# Shaping a nanobody against an SRPBCC family protein

The target, an SRPBCC family protein from Mycobacteriales: MLSRIKRPTAVVRTHTPDGLHDEYSLFISAPPERLWDLVSDITRMGRWSPENRAGVWLSRSRTPVPGAWFVGVNRIGPVVWATPCQITVVEPDRHFEFQVHGIGTRWGYRLQPASGGTLVTEYRRWPDTALLLKLLKVSGPLGKPRDNLALHGLQQSLHRLREIAEARP

The starting nanobody: QLQLVESGGGLVQAGGSLRLSCTASGRHFAMGWFRQGPGKEREFVALINVKSGPTYYADSVKGRFTISRDNAKNTLYLQMNSLKSEDTAVYYCAAYAPGPDGLDVYSYWGKGTRVTVSS

Predicted structure:
Amino acid sequence: MLSRIKRPTAVVRTHTPDGLHDEYSLFISAPPERLWDLVSDITRMGRWSPENRAGVWLSRSRTPVPGAWFVGVNRIGPVVWATPCQITVVEPDRHFEFQVHGIGTRWGYRLQPASGGTLVTEYRRWPDTALLLKLLKVSGPLGKPRDNLALHGLQQSLHRLREIAEARP
Amino acid sequence: QLQLVESGGGLVQAGGSLRLSCTASGRHFAMGWFRQGPGKEREFVALINVKSGPTYYADSVKGRFTISRDNAKNTLYLQMNSLKSEDTAVYYCAAYAPGPDGLDVYSYWGKGTRVTVSS
Repeated sequence: MLSRIKRPTAVVRTHTPDGLHDEYSLFISAPPERLWDLVSDITRMGRWSPENRAGVWLSRSRTPVPGAWFVGVNRIGPVVWATPCQITVVEPDRHFEFQVHGIGTRWGYRLQPASGGTLVTEYRRWPDTALLLKLLKVSGPLGKPRDNLALHGLQQSLHRLREIAEARP
Repeated sequence: QLQLVESGGGLVQAGGSLRLSCTASGRHFAMGWFRQGPGKEREFVALINVKSGPTYYADSVKGRFTISRDNAKNTLYLQMNSLKSEDTAVYYCAAYAPGPDGLDVYSYWGKGTRVTVSS
């Protein structure tokens, strides 16, 4: 018996000429439609994201469309800040992505239907590796702990999402 | 309950300047300016974090608009220079505060102030 059921539990980090890409994948025993309703609702992201506390739509429709703006509110320890974000990808039941304005960091979810559920991938992409180094310098002597928190945040985020998605609807 | 009152809108010729003001009562941690042009969705203009953190500008206004805040008066400003016809919109002030349970964030919006830029 192969150990393919024991998938890699670490975040996969890829260095590309276009920047740094981190992702984590987890099988969730829920249909893609339920997961879509969760991940495309930026107002609920704080329920599973360790950094994000909430999102606020600027659009009156309060539905995800490409180009729509929202304000993300984030928290790490005692530090709370708001960031303007813009939706970049909306492929219902398959792929949701937004970009943090200014820095250009992208956050996204891919939903791949599978037997008994969905393979969910959460990713973050920085457009320039040098930008990540600047963010670590802004963190000062705590830069390494913040980088570790960001890497483990994808794992923590998806495991929390699984708990939510696999609970009664 | 947070209340927001915008002022400073009006008619101005292209190349001119206006200064928008927004007075907010109550506790908040960030404020922003947003606008809605004719037939368009509301879009981001500028955002400022109250205690510490960056300010942000939409690419279309960077270098021409300056967001600032008088913390003692809880008043947000938008200095708009080198105005273009494309800047014609209703400008909304917003403030962001934690919800009662600390899990949610509530946004509060003013009624808006109209800016018209004539050629």

The site lies mostly on the target's beta strands. It presents a hydrophobic face that includes Val56, Val71, Val73, Val80, Trp81 and Ala82, along with charged Arg53 and Arg75. Residues are numbered sequentially along each chain, without an antibody numbering scheme.

All structures, and all judgments of whether binding rises, falls or holds, are computed rather than measured. Each design makes one replacement in the baseline, the best sequence so far.

## The surface around the target's Val71 and Ala82

Problem: What happens on changing the binder's leucine 47 to isoleucine, at the base of CDR2?

Solution: Predicted binding is reduced. Leu47 rests against the target's Val71 and Ala82, whereas isoleucine keeps Val71 and trades Ala82 for Pro84. The two side chains are the same size, so the position of the branch probably matters.

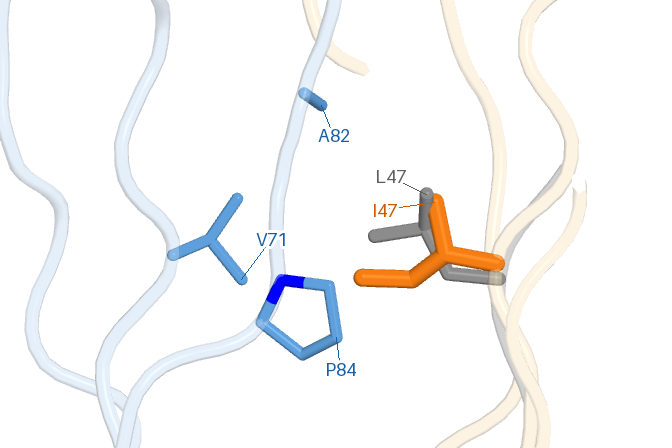
Leucine 47 to isoleucine near Val71, Ala82 and Pro84, with the old side chain gray, the new one orange and target residues blue. Dashes in these pictures mark polar contacts in a single prediction; the text follows the consensus of the predictions, so the two can differ.

Problem: How does alanine 30 to leucine, in CDR1, fare?

Solution: It is predicted to bind far worse. Ala30 only grazes the target's Ala82, and with leucine the complex cannot be modelled reliably. There may be room for little more than a methyl group.

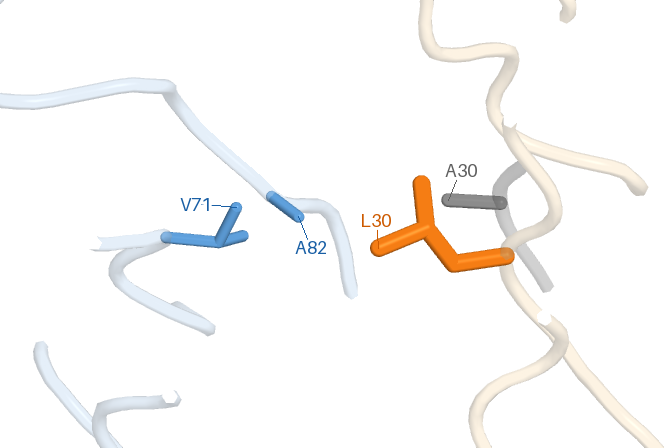
Alanine 30 to leucine, with the target's Val71 and Ala82.

Problem: What about alanine 30 to methionine?

Solution: Predicted affinity is much lower, and again no dependable pose emerges. Methionine is more flexible than leucine but similarly bulky, which suggests that size is the obstacle.

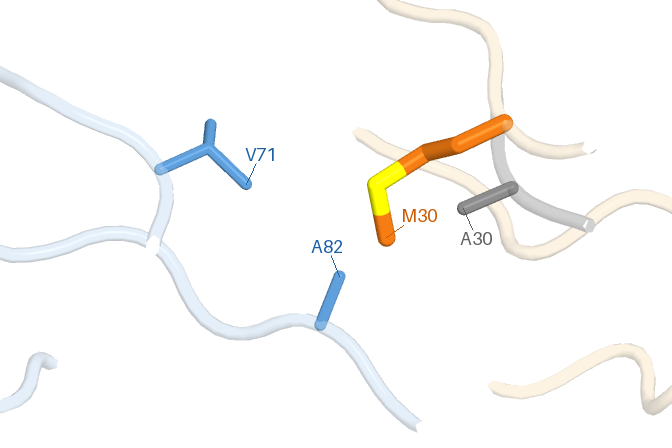
Alanine 30 to methionine, beside the target's Val71 and Ala82.

Problem: What follows from tyrosine 96 to phenylalanine, early in CDR3?

Solution: Predicted binding is improved, and Phe96 enters the baseline. Both rings lie against the target's Val56 and Val71, so the contacts alone do not explain the gain. Removing the hydroxyl plausibly avoids the cost of burying a polar group among valines.

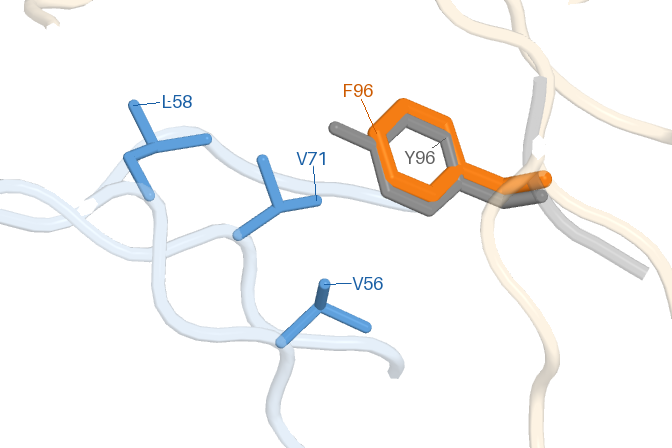
Tyrosine 96 to phenylalanine, with the target's Val56, Leu58 and Val71.

## CDR2 and the neighboring valine patch

Problem: What does asparagine 49 to methionine do in CDR2?

Solution: It is predicted to destabilize the complex greatly. Asn49 sits against the target's Trp81 and hydrogen bonds to the backbone of Ala82. The methionine design has no trustworthy pose, perhaps because its side chain cannot reproduce that bond.

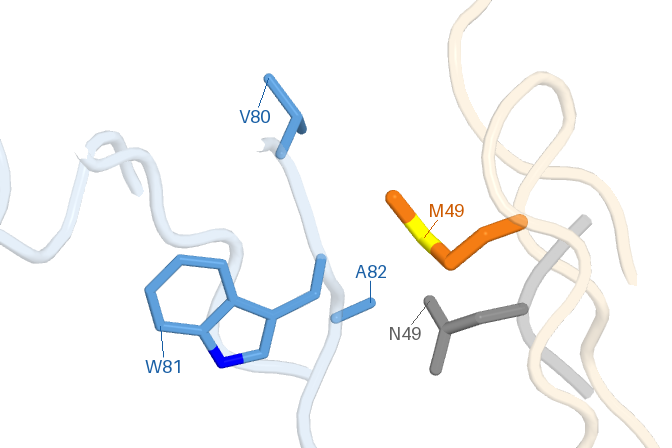
Asparagine 49 to methionine, near the target's Val80, Trp81 and Ala82.

Problem: Further along CDR2, what is the effect of serine 52 to glycine?

Solution: Predicted binding is essentially unchanged, and the baseline keeps serine. Ser52 brushes the target's Val79, Val80 and Trp81, while glycine makes no lasting contact. Those light touches appear to contribute little.

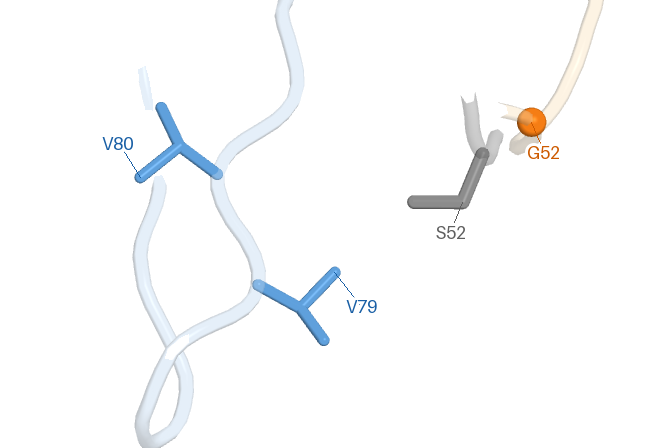
Serine 52 to glycine, with the target's Val79 and Val80.

Problem: How does the complex respond to phenylalanine 96 to glutamine?

Solution: The replacement is computed to be unfavorable. Glutamine retains the target's Val71 but loses Val56, and the binder's Phe29 loses the target's Val73. A flexible, polar amide seems to cover these valines less well than a nonpolar ring.

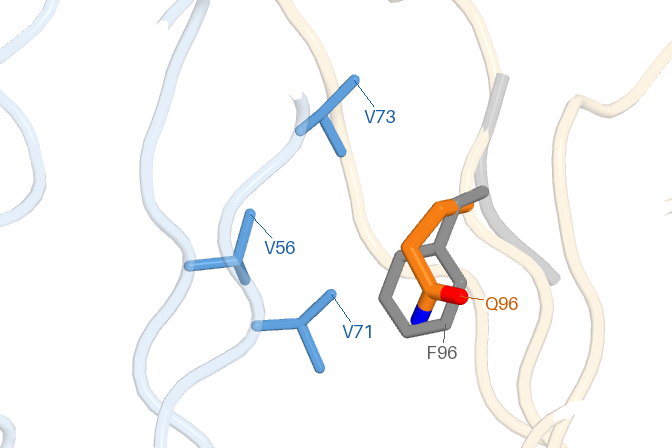
Phenylalanine 96 to glutamine, with the target's Val56, Val71 and Val73.

Problem: What comes of leucine 47 to tyrosine?

Solution: Predicted affinity is far lower. Leucine fits against the target's Val71 and Ala82, but tyrosine yields no convincing arrangement of the two proteins. Its long, rigid ring may crowd that space.

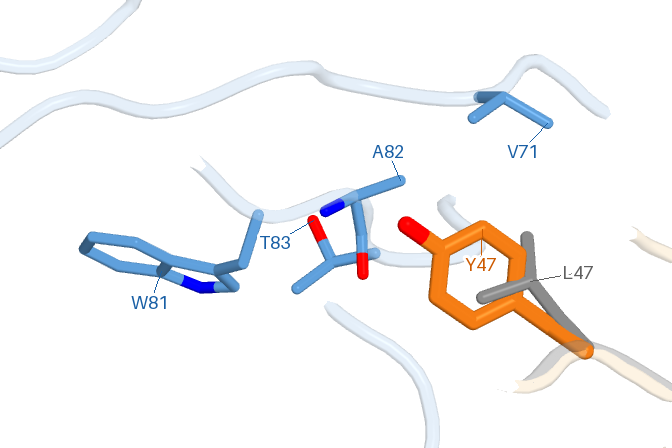
Leucine 47 to tyrosine, laid onto the baseline's pose, with the target's Val71, Trp81, Ala82 and Thr83.

Problem: How does asparagine 49 to aspartate compare with the baseline?

Solution: It is predicted to bind much worse, and its pose is uncertain. Aspartate has nearly the shape of asparagine but is charged and lacks the amide's hydrogen bond donor. Either difference could disrupt the pairing with the target's Ala82 backbone.

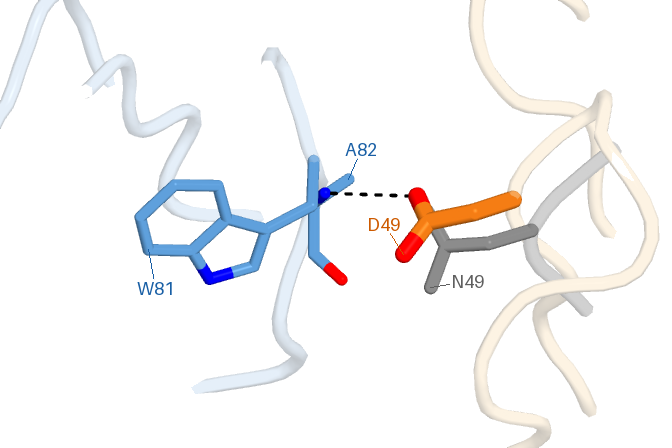
Asparagine 49 to aspartate, beside the target's Trp81 and Ala82.

Problem: And asparagine 49 to isoleucine?

Solution: Predicted binding is sharply reduced, with no reliable structure to inspect. A hydrophobic group might suit the target's Trp81, but apparently cannot compensate for the missing amide.

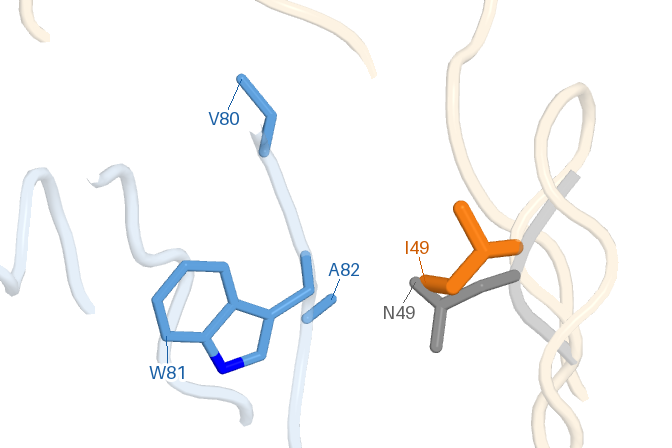
Asparagine 49 to isoleucine, with the target's Val80, Trp81 and Ala82.

## CDR3 and the strand carrying the target's Val80

Problem: What results from leucine 103 to threonine, within CDR3?

Solution: Predicted affinity is about the same, so leucine stays. Either side chain only skims the target's Arg53, suggesting a peripheral position.

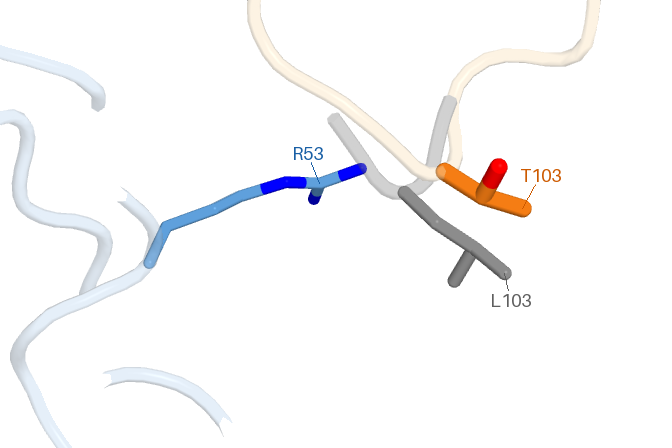
Leucine 103 to threonine, near the target's Arg53.

Problem: In the same loop, how does proline 98 to leucine fare?

Solution: It is predicted to stabilize the complex, and Leu98 joins Phe96 in the baseline. Proline has no consistent contact, whereas leucine reaches the target's Val80. The binder's Phe29 also gains the target's Trp81 and Ala82, and the binder's Glu41 meets the target's Ser59. Added hydrophobic burial probably helps, and removing proline's backbone constraint may let the interface settle.

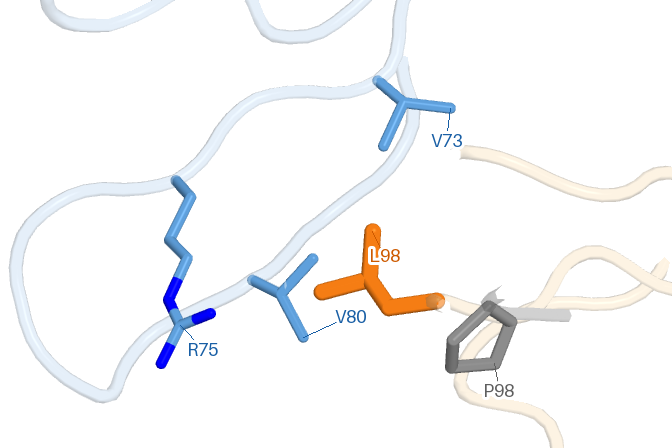
Proline 98 to leucine, with the target's Val73, Arg75 and Val80.

Problem: With Leu98 in place, what does asparagine 49 to isoleucine do?

Solution: It is again computed to be highly unfavorable. This time there is a pose to read: isoleucine touches the target's Ala82, but the hydrogen bond and the Trp81 contact are gone. The backbone hydrogen bond from the binder's Gly102 to the target's Arg75 also disappears, so the disturbance seems to reach CDR3.

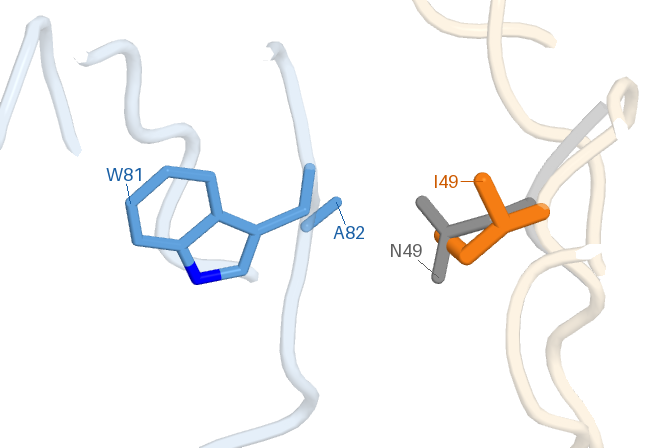
Asparagine 49 to isoleucine, next to the target's Trp81 and Ala82.

Problem: What happens with leucine 103 to serine?

Solution: Predicted binding holds roughly level, and the baseline stands. Serine grazes the target's Arg53 as leucine does. The binder's Leu47 loses contact with the target's Thr83, at no evident cost.

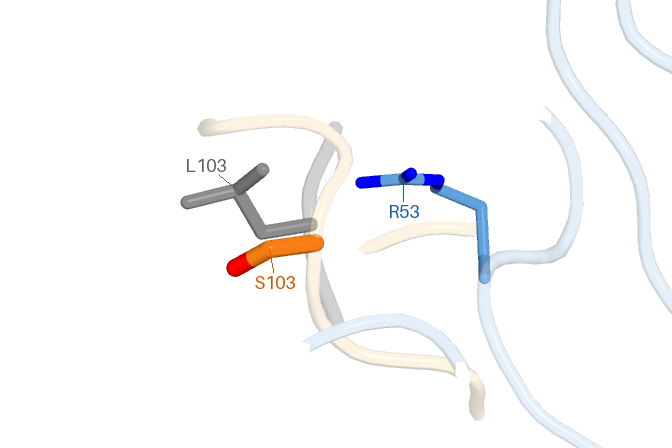
Leucine 103 to serine, near the target's Arg53.

Problem: What is the effect of leucine 98 to glutamine?

Solution: The design is predicted to bind worse. Glutamine still meets the target's Val80, but the binder's Phe29 and Leu47 lose the target's Ala82 and Thr83, respectively. Reaching the valine appears insufficient, and a nonpolar partner probably supports the surrounding packing better.

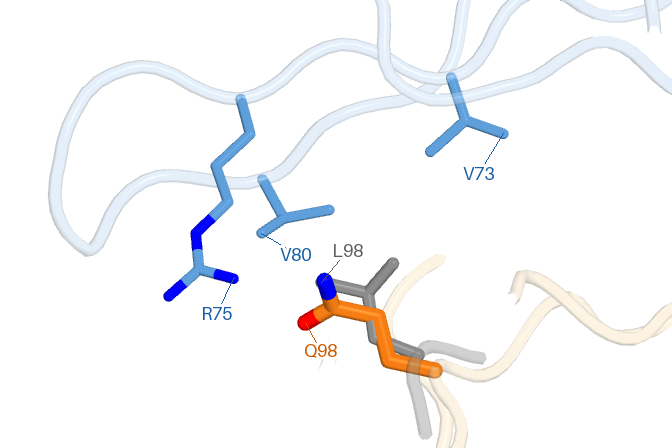
Leucine 98 to glutamine, with the target's Val73, Arg75 and Val80.

## The whole interface

The best design combines tyrosine 96 to phenylalanine with proline 98 to leucine. It is predicted to bind far better than the start, and its interface is modelled with confidence.

Its sequence: QLQLVESGGGLVQAGGSLRLSCTASGRHFAMGWFRQGPGKEREFVALINVKSGPTYYADSVKGRFTISRDNAKNTLYLQMNSLKSEDTAVYYCAAFALGPDGLDVYSYWGKGTRVTVSS

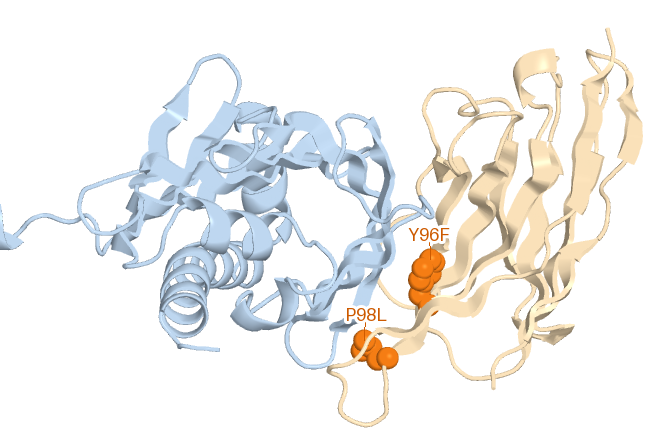
The final complex, with the target pale blue, the binder pale orange and the changed side chains, Phe96 and Leu98, as orange spheres.

The predictions favor nonpolar cover for the target's valines: phenylalanine at binder position 96 over Val56 and Val71, and leucine at 98 against Val80. Beside the target's Ala82 they favor a precise fit, with a small alanine at 30, leucine at 47 and a hydrogen bonding asparagine at 49.

In the model, the binder's Phe29, Phe34, Phe44, Tyr56, Val105 and Trp109 extend the packing, while the backbones of Tyr57 and Gly102 bond to the target's His101 and Arg75. These positions are not varied here, so their preferences remain untested.

Binder positions 52 and 103 tolerate the smaller residues tried, without predicted gain. The computed results argue against polar groups at 96 and 98 and isoleucine at 47, and most strongly against bulk at 30, tyrosine at 47 or giving up the amide of Asn49.